The target was the transcriptional regulator MraZ from Chloroflexota.

Target sequence: MWGIVGGNAAMLGGQYECRLDQKGRIAVPAKLRKEFDAGLVLTRGVDKCLVLYSPTEWQKVAEKHSYSPFSPSKERMLNRLMFANSYELGLDGQGRIQIPPPLREHAQITDAVVIIGQNTYAEVWSKEQWDNQKLLIDEQAWQLAEGIEKR

Starting minibinder: SLPVEDFLVAMFEEDALESMRKIVKKYGLSKSETKNTLENIIEFIKEMFPEDDEDAQEGIENLEEFLEELENQ

Folding the sequences together gives this model.
Amino acid sequence: MWGIVGGNAAMLGGQYECRLDQKGRIAVPAKLRKEFDAGLVLTRGVDKCLVLYSPTEWQKVAEKHSYSPFSPSKERMLNRLMFANSYELGLDGQGRIQIPPPLREHAQITDAVVIIGQNTYAEVWSKEQWDNQKLLIDEQAWQLAEGIEKR
Amino acid sequence: SLPVEDFLVAMFEEDALESMRKIVKKYGLSKSETKNTLENIIEFIKEMFPEDDEDAQEGIENLEEFLEELENQ
Repeated sequence: MWGIVGGNAAMLGGQYECRLDQKGRIAVPAKLRKEFDAGLVLTRGVDKCLVLYSPTEWQKVAEKHSYSPFSPSKERMLNRLMFANSYELGLDGQGRIQIPPPLREHAQITDAVVIIGQNTYAEVWSKEQWDNQKLLIDEQAWQLAEGIEKR
Repeated sequence: SLPVEDFLVAMFEEDALESMRKIVKKYGLSKSETKNTLENIIEFIKEMFPEDDEDAQEGIENLEEFLEELENQ
């Protein structure tokens, strides 16, 4: 019998709703927890959302941006943009993570939260911000379908 | 996710506009997706760096130049 370490074969999908509790925690959906049993990285998204990486996927991101404190100033600036808002976290005994206050402020997370699987990572949105983004996604999908039909 | 990391690198490359055009093609980004991504990156840089940071302003200027190119299409 093969002792296979999964991780890199998993694809994160689905949409999951939860709520921020009074201590600033959210429950990671049970279906996604295997990818995060060894820890996770939560970081600022460019959109008004957060990005949730497994350690394996975060290492790939970090390797693409491996600058040193002695690199030129533009590379140090890029390093700050990429890493200053990144937090290594672990699931507690109930599968929850505590979202750092700067990330809650960025994503405007106060209560209702949606967690979105994105193949190799997940996104964390306030429900309100996700509803706005969902309208944009639906419009783009309609435009793409029209383009395909015209071909 | 969005190709944010590639745009962050591209904004400082010698031919930043050409590099950003290649990113749009690489990811198949629409005009609206590209515009939204660039605007969010500019906001992020402005949050992280003071207005007198020369490198931050150079990056913003290159992103804004690409935005202007997109708007003229």

All structures and effects on binding described here came from prediction, and none from laboratory measurement.

## Round 1

Three binder mutations came together: asparagine 36 to arginine, glutamate 47 to glutamine and aspartate 55 to arginine. The parent, here the starting design, had no reliable pose from which to read contacts. The predicted consequence for complex formation was a loss, and the parent stayed. The variant could not be placed reliably either, leaving the loss unexplained.

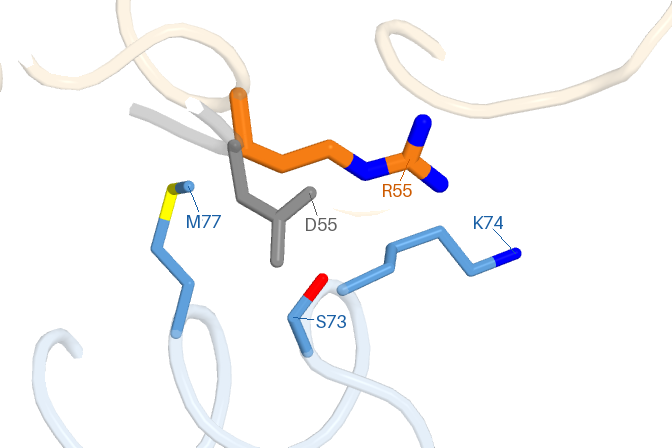
Aspartate 55 to arginine with target Ser73, Lys74 and Met77; close-ups show old side chains gray, new ones orange and target residues blue. Here and below, any dashes link polar atoms that lie close in one sampled model; the text goes by what most predictions agree on, which may be fewer bonds.

## Round 2

Phenylalanine 12 to leucine altered a binder loop whose contacts were unknown. The variant was predicted to be on par with the parent and was set aside. Its pose remained uncertain.

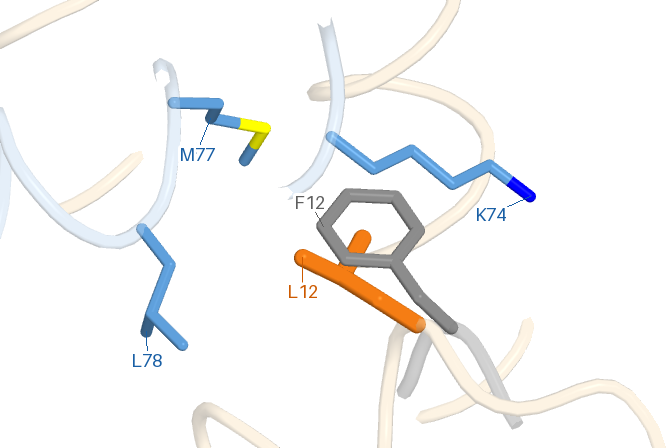
Phenylalanine 12 to leucine, with target Lys74, Met77 and Leu78.

## Round 3

Glutamate 33 to glutamine removed a charge from helix 3 of the still unplaced binder. This was predicted to help binding, and the variant became the parent. A pose emerged in which Gln33 hydrogen-bonded to the target's Gln140, a pairing of amides that may have helped it settle.

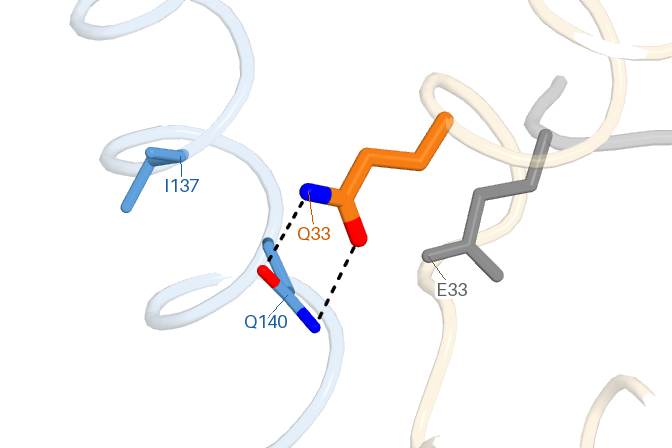
Glutamate 33 to glutamine, with target Ile137 and Gln140.

## Round 4

Leucine 2 to proline replaced a loop residue resting against the target's Tyr121. The modelled grip tightened greatly, and the mutation was kept. Pro2 still touched Tyr121, while binder Val9 reached target His65 and binder Glu13 hydrogen-bonded to target Ser68. Proline restricts the backbone and may have steadied the start of helix 1.

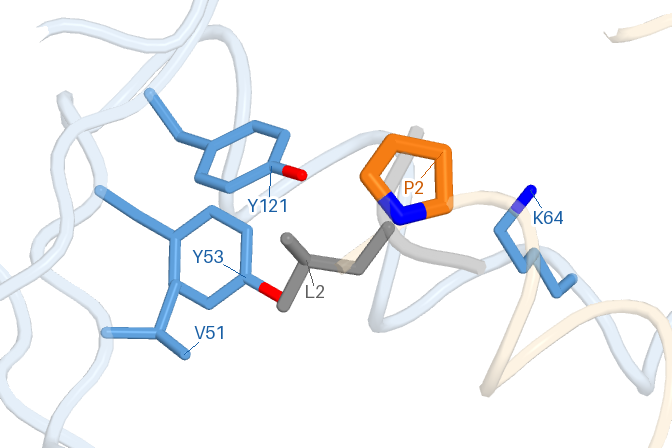
Leucine 2 to proline, with target Val51, Tyr53, Lys64 and Tyr121.

## Round 5

The mutations were serine 1 to glutamate, leucine 8 to alanine and phenylalanine 12 to glutamate. Ser1 had touched the target's Tyr121 and made a backbone hydrogen bond to its Tyr53. Leu8 had met target Leu81 and Met82, and Phe12 target Phe70, Lys74, Met77 and Leu78.

Compared with the parent, the variant showed a large loss of predicted affinity and was dropped. No dependable pose remained. Shrinking one hydrophobic side chain and charging another probably undermined binding to this largely nonpolar patch.

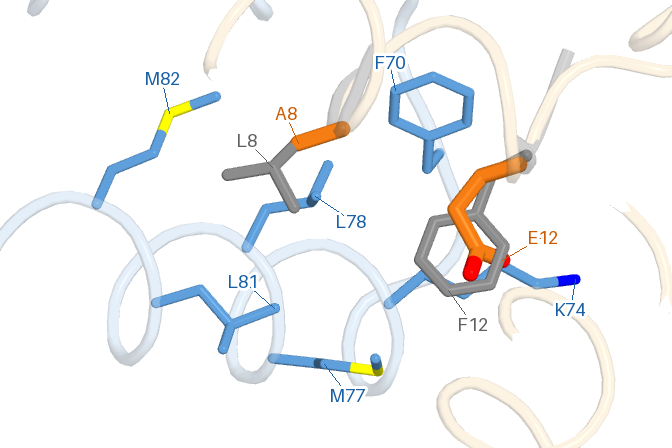
Phenylalanine 12 to glutamate and leucine 8 to alanine, overlaid on the parent's pose, with target Phe70, Leu78, Leu81 and Met82.

## Round 6

This round combined valine 4 to serine, leucine 8 to methionine and lysine 22 to glutamate. Val4 had touched the target's Val46 and Leu8 its Leu81 and Met82; Lys22 had no lasting partner.

Of the two designs, the better predicted binder was the variant, which became the parent. Ser4 stayed against Val46, Met8 kept Leu81, and Glu22 remained free. Binder Lys26 no longer sat near target Lys64, possibly easing repulsion, although binder Glu13 lost its hydrogen bond.

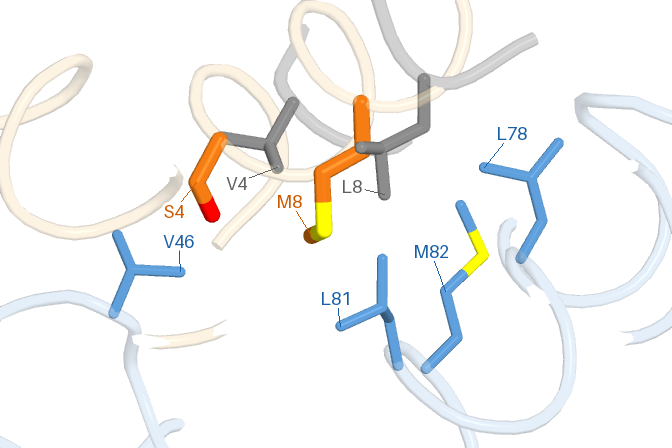
Leucine 8 to methionine and valine 4 to serine, with target Val46, Leu81 and Met82.

## Round 7

The mutations were serine 32 to glutamate, asparagine 40 to glutamate and phenylalanine 49 to glycine. Ser32 had hydrogen-bonded to the target's Glu139, and Asn40 to its Asp47 and Val46 backbone. Phe49 had lain against target Met77, Arg80 and Leu81.

The computed effect on complex formation was a large loss, so the parent stood. The pose shifted, those hydrogen bonds disappeared, and Gly49 made no lasting contact. Placing carboxylates where the target already had acidic residues was a plausible cause.

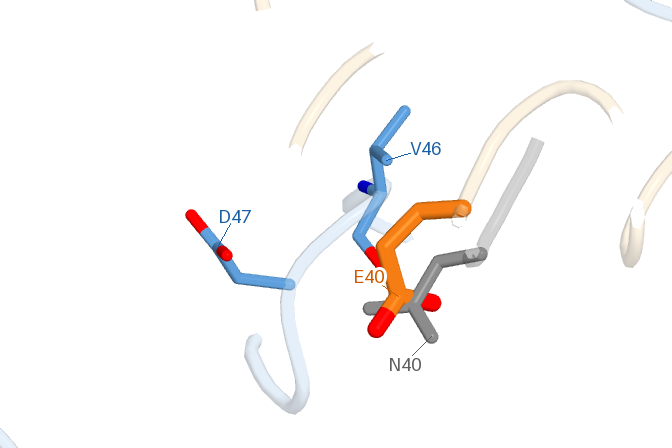
Asparagine 40 to glutamate, with target Val46 and Asp47.

## Round 8

Phenylalanine 12 to leucine came with glutamine 33 to glutamate and phenylalanine 49 to valine. The phenylalanines had flanked the target's Met77, while Gln33 by now only grazed its Ile137.

The variant was predicted to bind about as tightly as the parent and was not kept. Leu12 retained all four of Phe12's partners, Glu33 leaned on Ile137, and Val49 kept only Met77. Neither aromatic ring seemed essential, and round 3's advantage for glutamine was not evident in this combination.

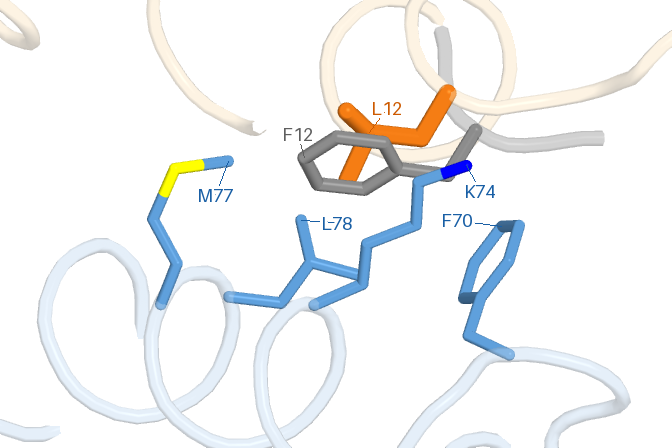
Phenylalanine 12 to leucine, with target Phe70, Lys74, Met77 and Leu78.

## Round 9

Threonine 34 to serine and isoleucine 41 to leucine both fell in helix 3, where only Ile41 had a steady partner, the target's Val46. The pair was predicted to aid binding and was carried forward. Leu41 kept that contact, and binder Thr37 replaced Asn36 in hydrogen bonding to target Asp47. Removing two beta-branched residues may have favored the helix.

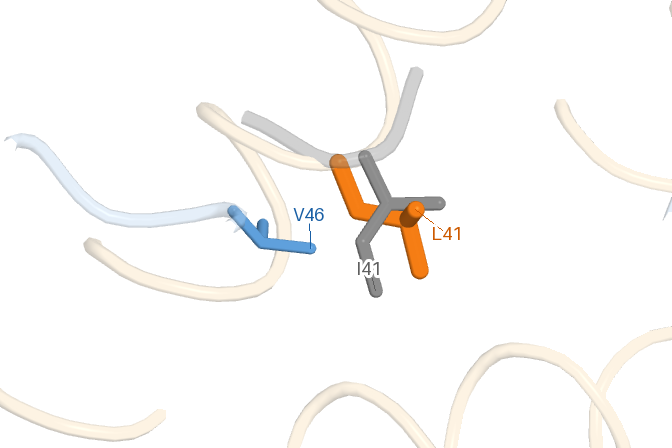
Isoleucine 41 to leucine, with target Val46.

## Round 10

The binder received glutamine 33 to valine, asparagine 36 to tyrosine and asparagine 72 to glutamine. Gln33 had touched the target's Leu136 and Ile137, Asn36 its Leu136, and Asn72 nothing consistently.

The modelled grip loosened, and the parent stayed. Val33 made only glancing contacts, while Tyr36 reached target Asp47, Gln133, Leu136 and the Lys48 backbone. These added contacts did not explain the loss, though a bulky residue at 36 had also accompanied the loss in round 1.

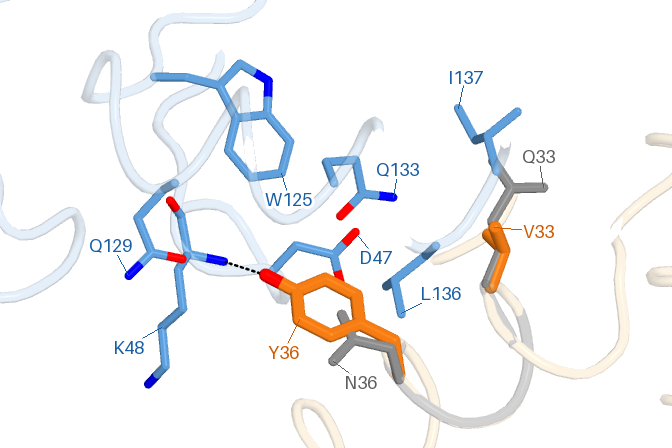
Asparagine 36 to tyrosine and glutamine 33 to valine, with target Asp47, Lys48, Gln133, Leu136 and Ile137.

## Round 11

Serine 1 to glycine trimmed a residue that now only brushed the target's Glu57, Lys64, Thr120 and Tyr121. Relative to the parent, predicted affinity was essentially unchanged, and the mutation was not kept. Gly1 still brushed the last two, suggesting that the serine side chain contributed little.

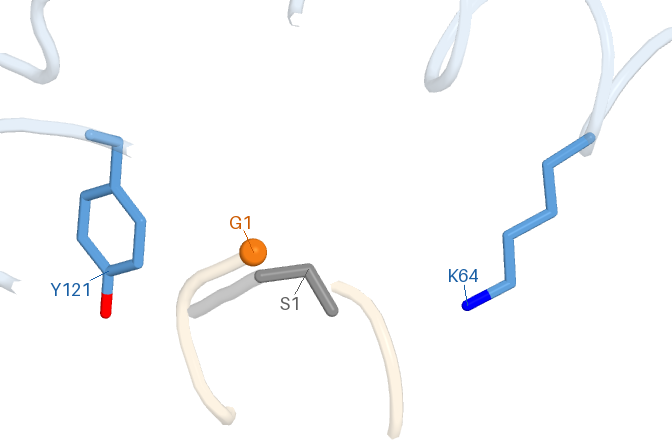
Serine 1 to glycine, with target Lys64 and Tyr121.

## Round 12

Methionine 8 to valine was paired with serine 30 to leucine. Met8 had rested on the target's Leu81 and Met82, and Ser30 on its Gln140.

The better predicted binder, by far, was the parent, which stayed. Val8 added target Leu78 and Leu30 added target Ile137, but binder Asp55 lost its salt bridge to target Lys74. That bridge had also vanished in round 8 without an overall penalty. Short, branched valine may have suited helix 1 poorly, though Leu30 could equally have been responsible.

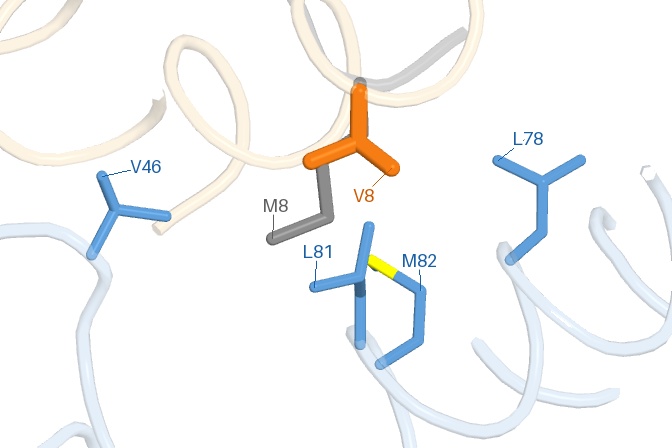
Methionine 8 to valine, with target Leu78, Leu81 and Met82.

## Round 13

The mutations were proline 2 to leucine, isoleucine 23 to methionine and methionine 48 to asparagine. Pro2 had nestled against the target's Val51, Tyr53 and Tyr121. Met48 had touched target Arg80 and Leu81, with a backbone hydrogen bond to Arg80; Ile23 had no steady partner.

The predicted result for complex formation was a large loss, and the variant was dropped. Leu2 reached only Tyr121, and Asn48 kept the hydrogen bond but packed only against Leu81. Undoing round 4 probably accounted for part of the loss.

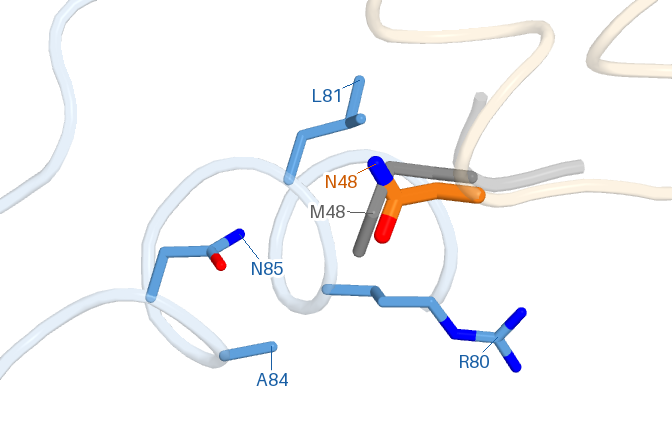
Methionine 48 to asparagine, with target Arg80 and Leu81.

## Round 14

Proline 2 to methionine came with phenylalanine 44 to glutamate. Pro2 had occupied the same site, and Phe44 had lain against the target's Arg44 and Leu81.

The variant was predicted to bind far more loosely, so the parent remained. Met2 merely grazed target Glu123, while Glu44 formed a salt bridge with Arg44 but left Leu81. The ion pair apparently could not repay the nonpolar contact lost at the two positions.

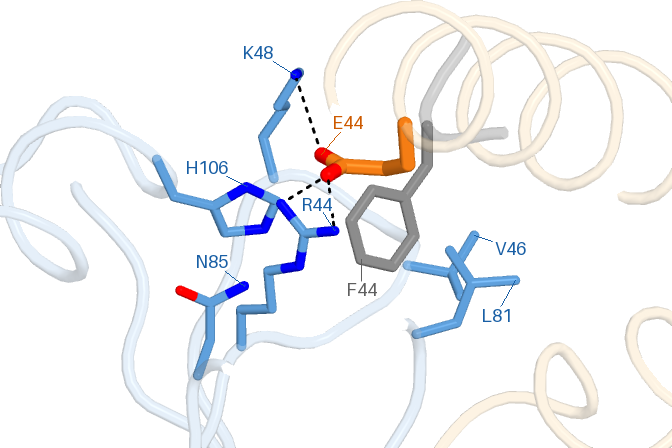
Phenylalanine 44 to glutamate, with target Arg44 and Leu81.

## Round 15

Phenylalanine 49 to proline replaced the loop residue lying against the target's Met77, Arg80 and Leu81. For this binder, the mutation was predicted to be neutral, and it was not kept. Pro49 had no lasting partner, but binder Glu51 formed salt bridges with target Arg76 and Arg80, perhaps compensating.

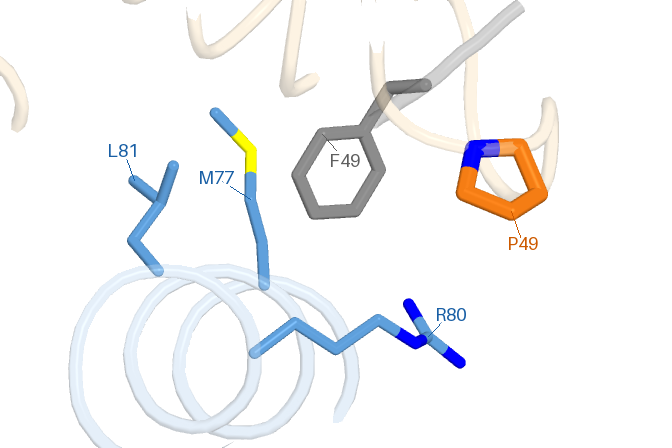
Phenylalanine 49 to proline, with target Met77, Arg80 and Leu81.

## Round 16

Methionine 48 to tryptophan enlarged a helix 3 residue that touched the target's Arg80 and Leu81. The computed grip weakened, and the parent stayed. Trp48 reached target Arg80, Ala84 and Asn85 but lost Leu81 and the backbone hydrogen bond to Arg80. The rigid ring probably could not fit where flexible methionine had.

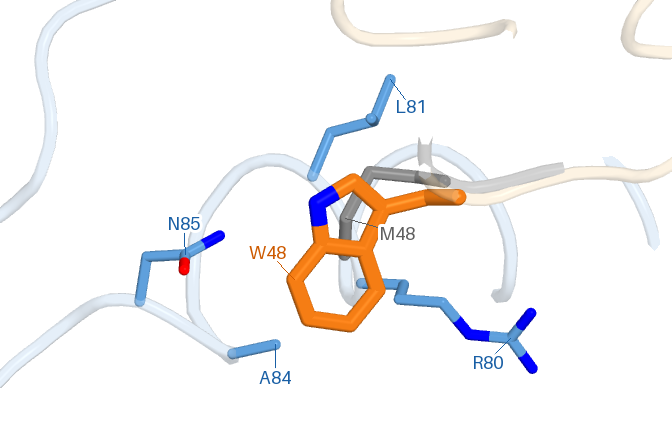
Methionine 48 to tryptophan, with target Arg80, Leu81, Ala84 and Asn85.

## Round 17

The mutations were glutamate 5 to valine, phenylalanine 12 to proline and serine 32 to alanine. Glu5 had touched the target's Met82, and Phe12 its Phe70, Lys74, Met77 and Leu78. Ser32 had touched target Leu136 and hydrogen-bonded to target Glu139.

Against the parent, the variant showed a gain in predicted affinity and was adopted. Val5 met target Val61 and Lys64, Pro12 kept all four partners and added a backbone hydrogen bond to Lys74, and Ala32 only skimmed the target. Binder Val9 and Met11 gained target His65 and Met77, respectively. Better nonpolar seating of helix 1 may have outweighed the return of binder Lys26 near Lys64, but no mutation was tested alone.

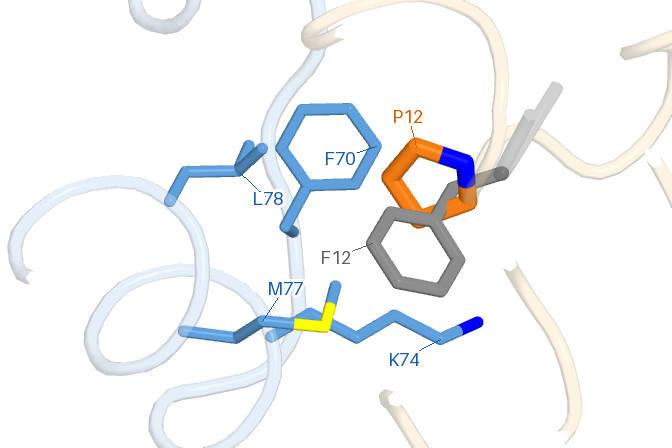
Phenylalanine 12 to proline, with target Phe70, Lys74, Met77 and Leu78.

## The resulting design

The round 17 variant was the best overall, with a confidently modelled interface and far better predicted binding than the start.

Final sequence: SPPSVDFMVAMPEEDALESMREIVKKYGLSKAQSKNTLENLIEFIKEMFPEDDEDAQEGIENLEEFLEELENQ

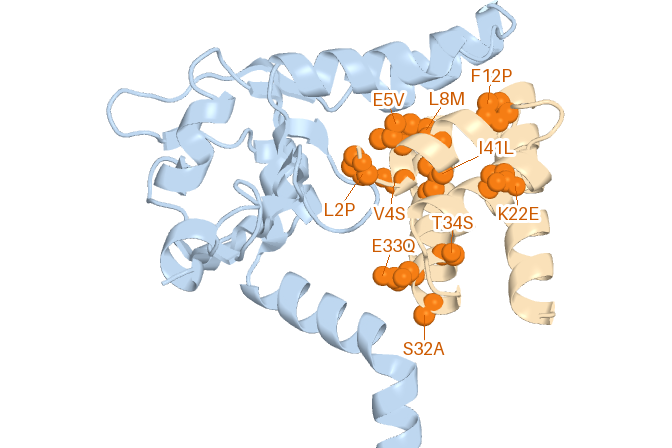
The whole final complex, with the target pale blue, the binder pale orange and side chains that differ from the start as orange spheres.

The predictions favored nonpolar coverage of the target's Phe70, Met77, Leu78, Leu81 and Met82, chiefly through binder positions 8, 12, 44 and 48. Suitable residues were methionine or leucine at 8, proline, leucine or phenylalanine at 12, phenylalanine at 44 and methionine at 48. Proline at 2, against target Val51, Tyr53 and Tyr121, had the strongest support from a single mutation.

Binder Val5 and Leu41 covered target Val61 and Val46, while the neutral amides of binder Asn36 and Asn40 hydrogen-bonded to target Asp47. Binder Asp6, Glu47 and Glu58 paired with target Lys64, Arg44 and Lys74, respectively. Positions 1 and 49 tolerated some substitution.

The predictions disfavored tryptophan at 48 and leucine at 2. With less certainty, because the mutations came in groups, they also argued against short side chains at 8, bulk at 36, and glutamate at 12, 32, 40 or 44.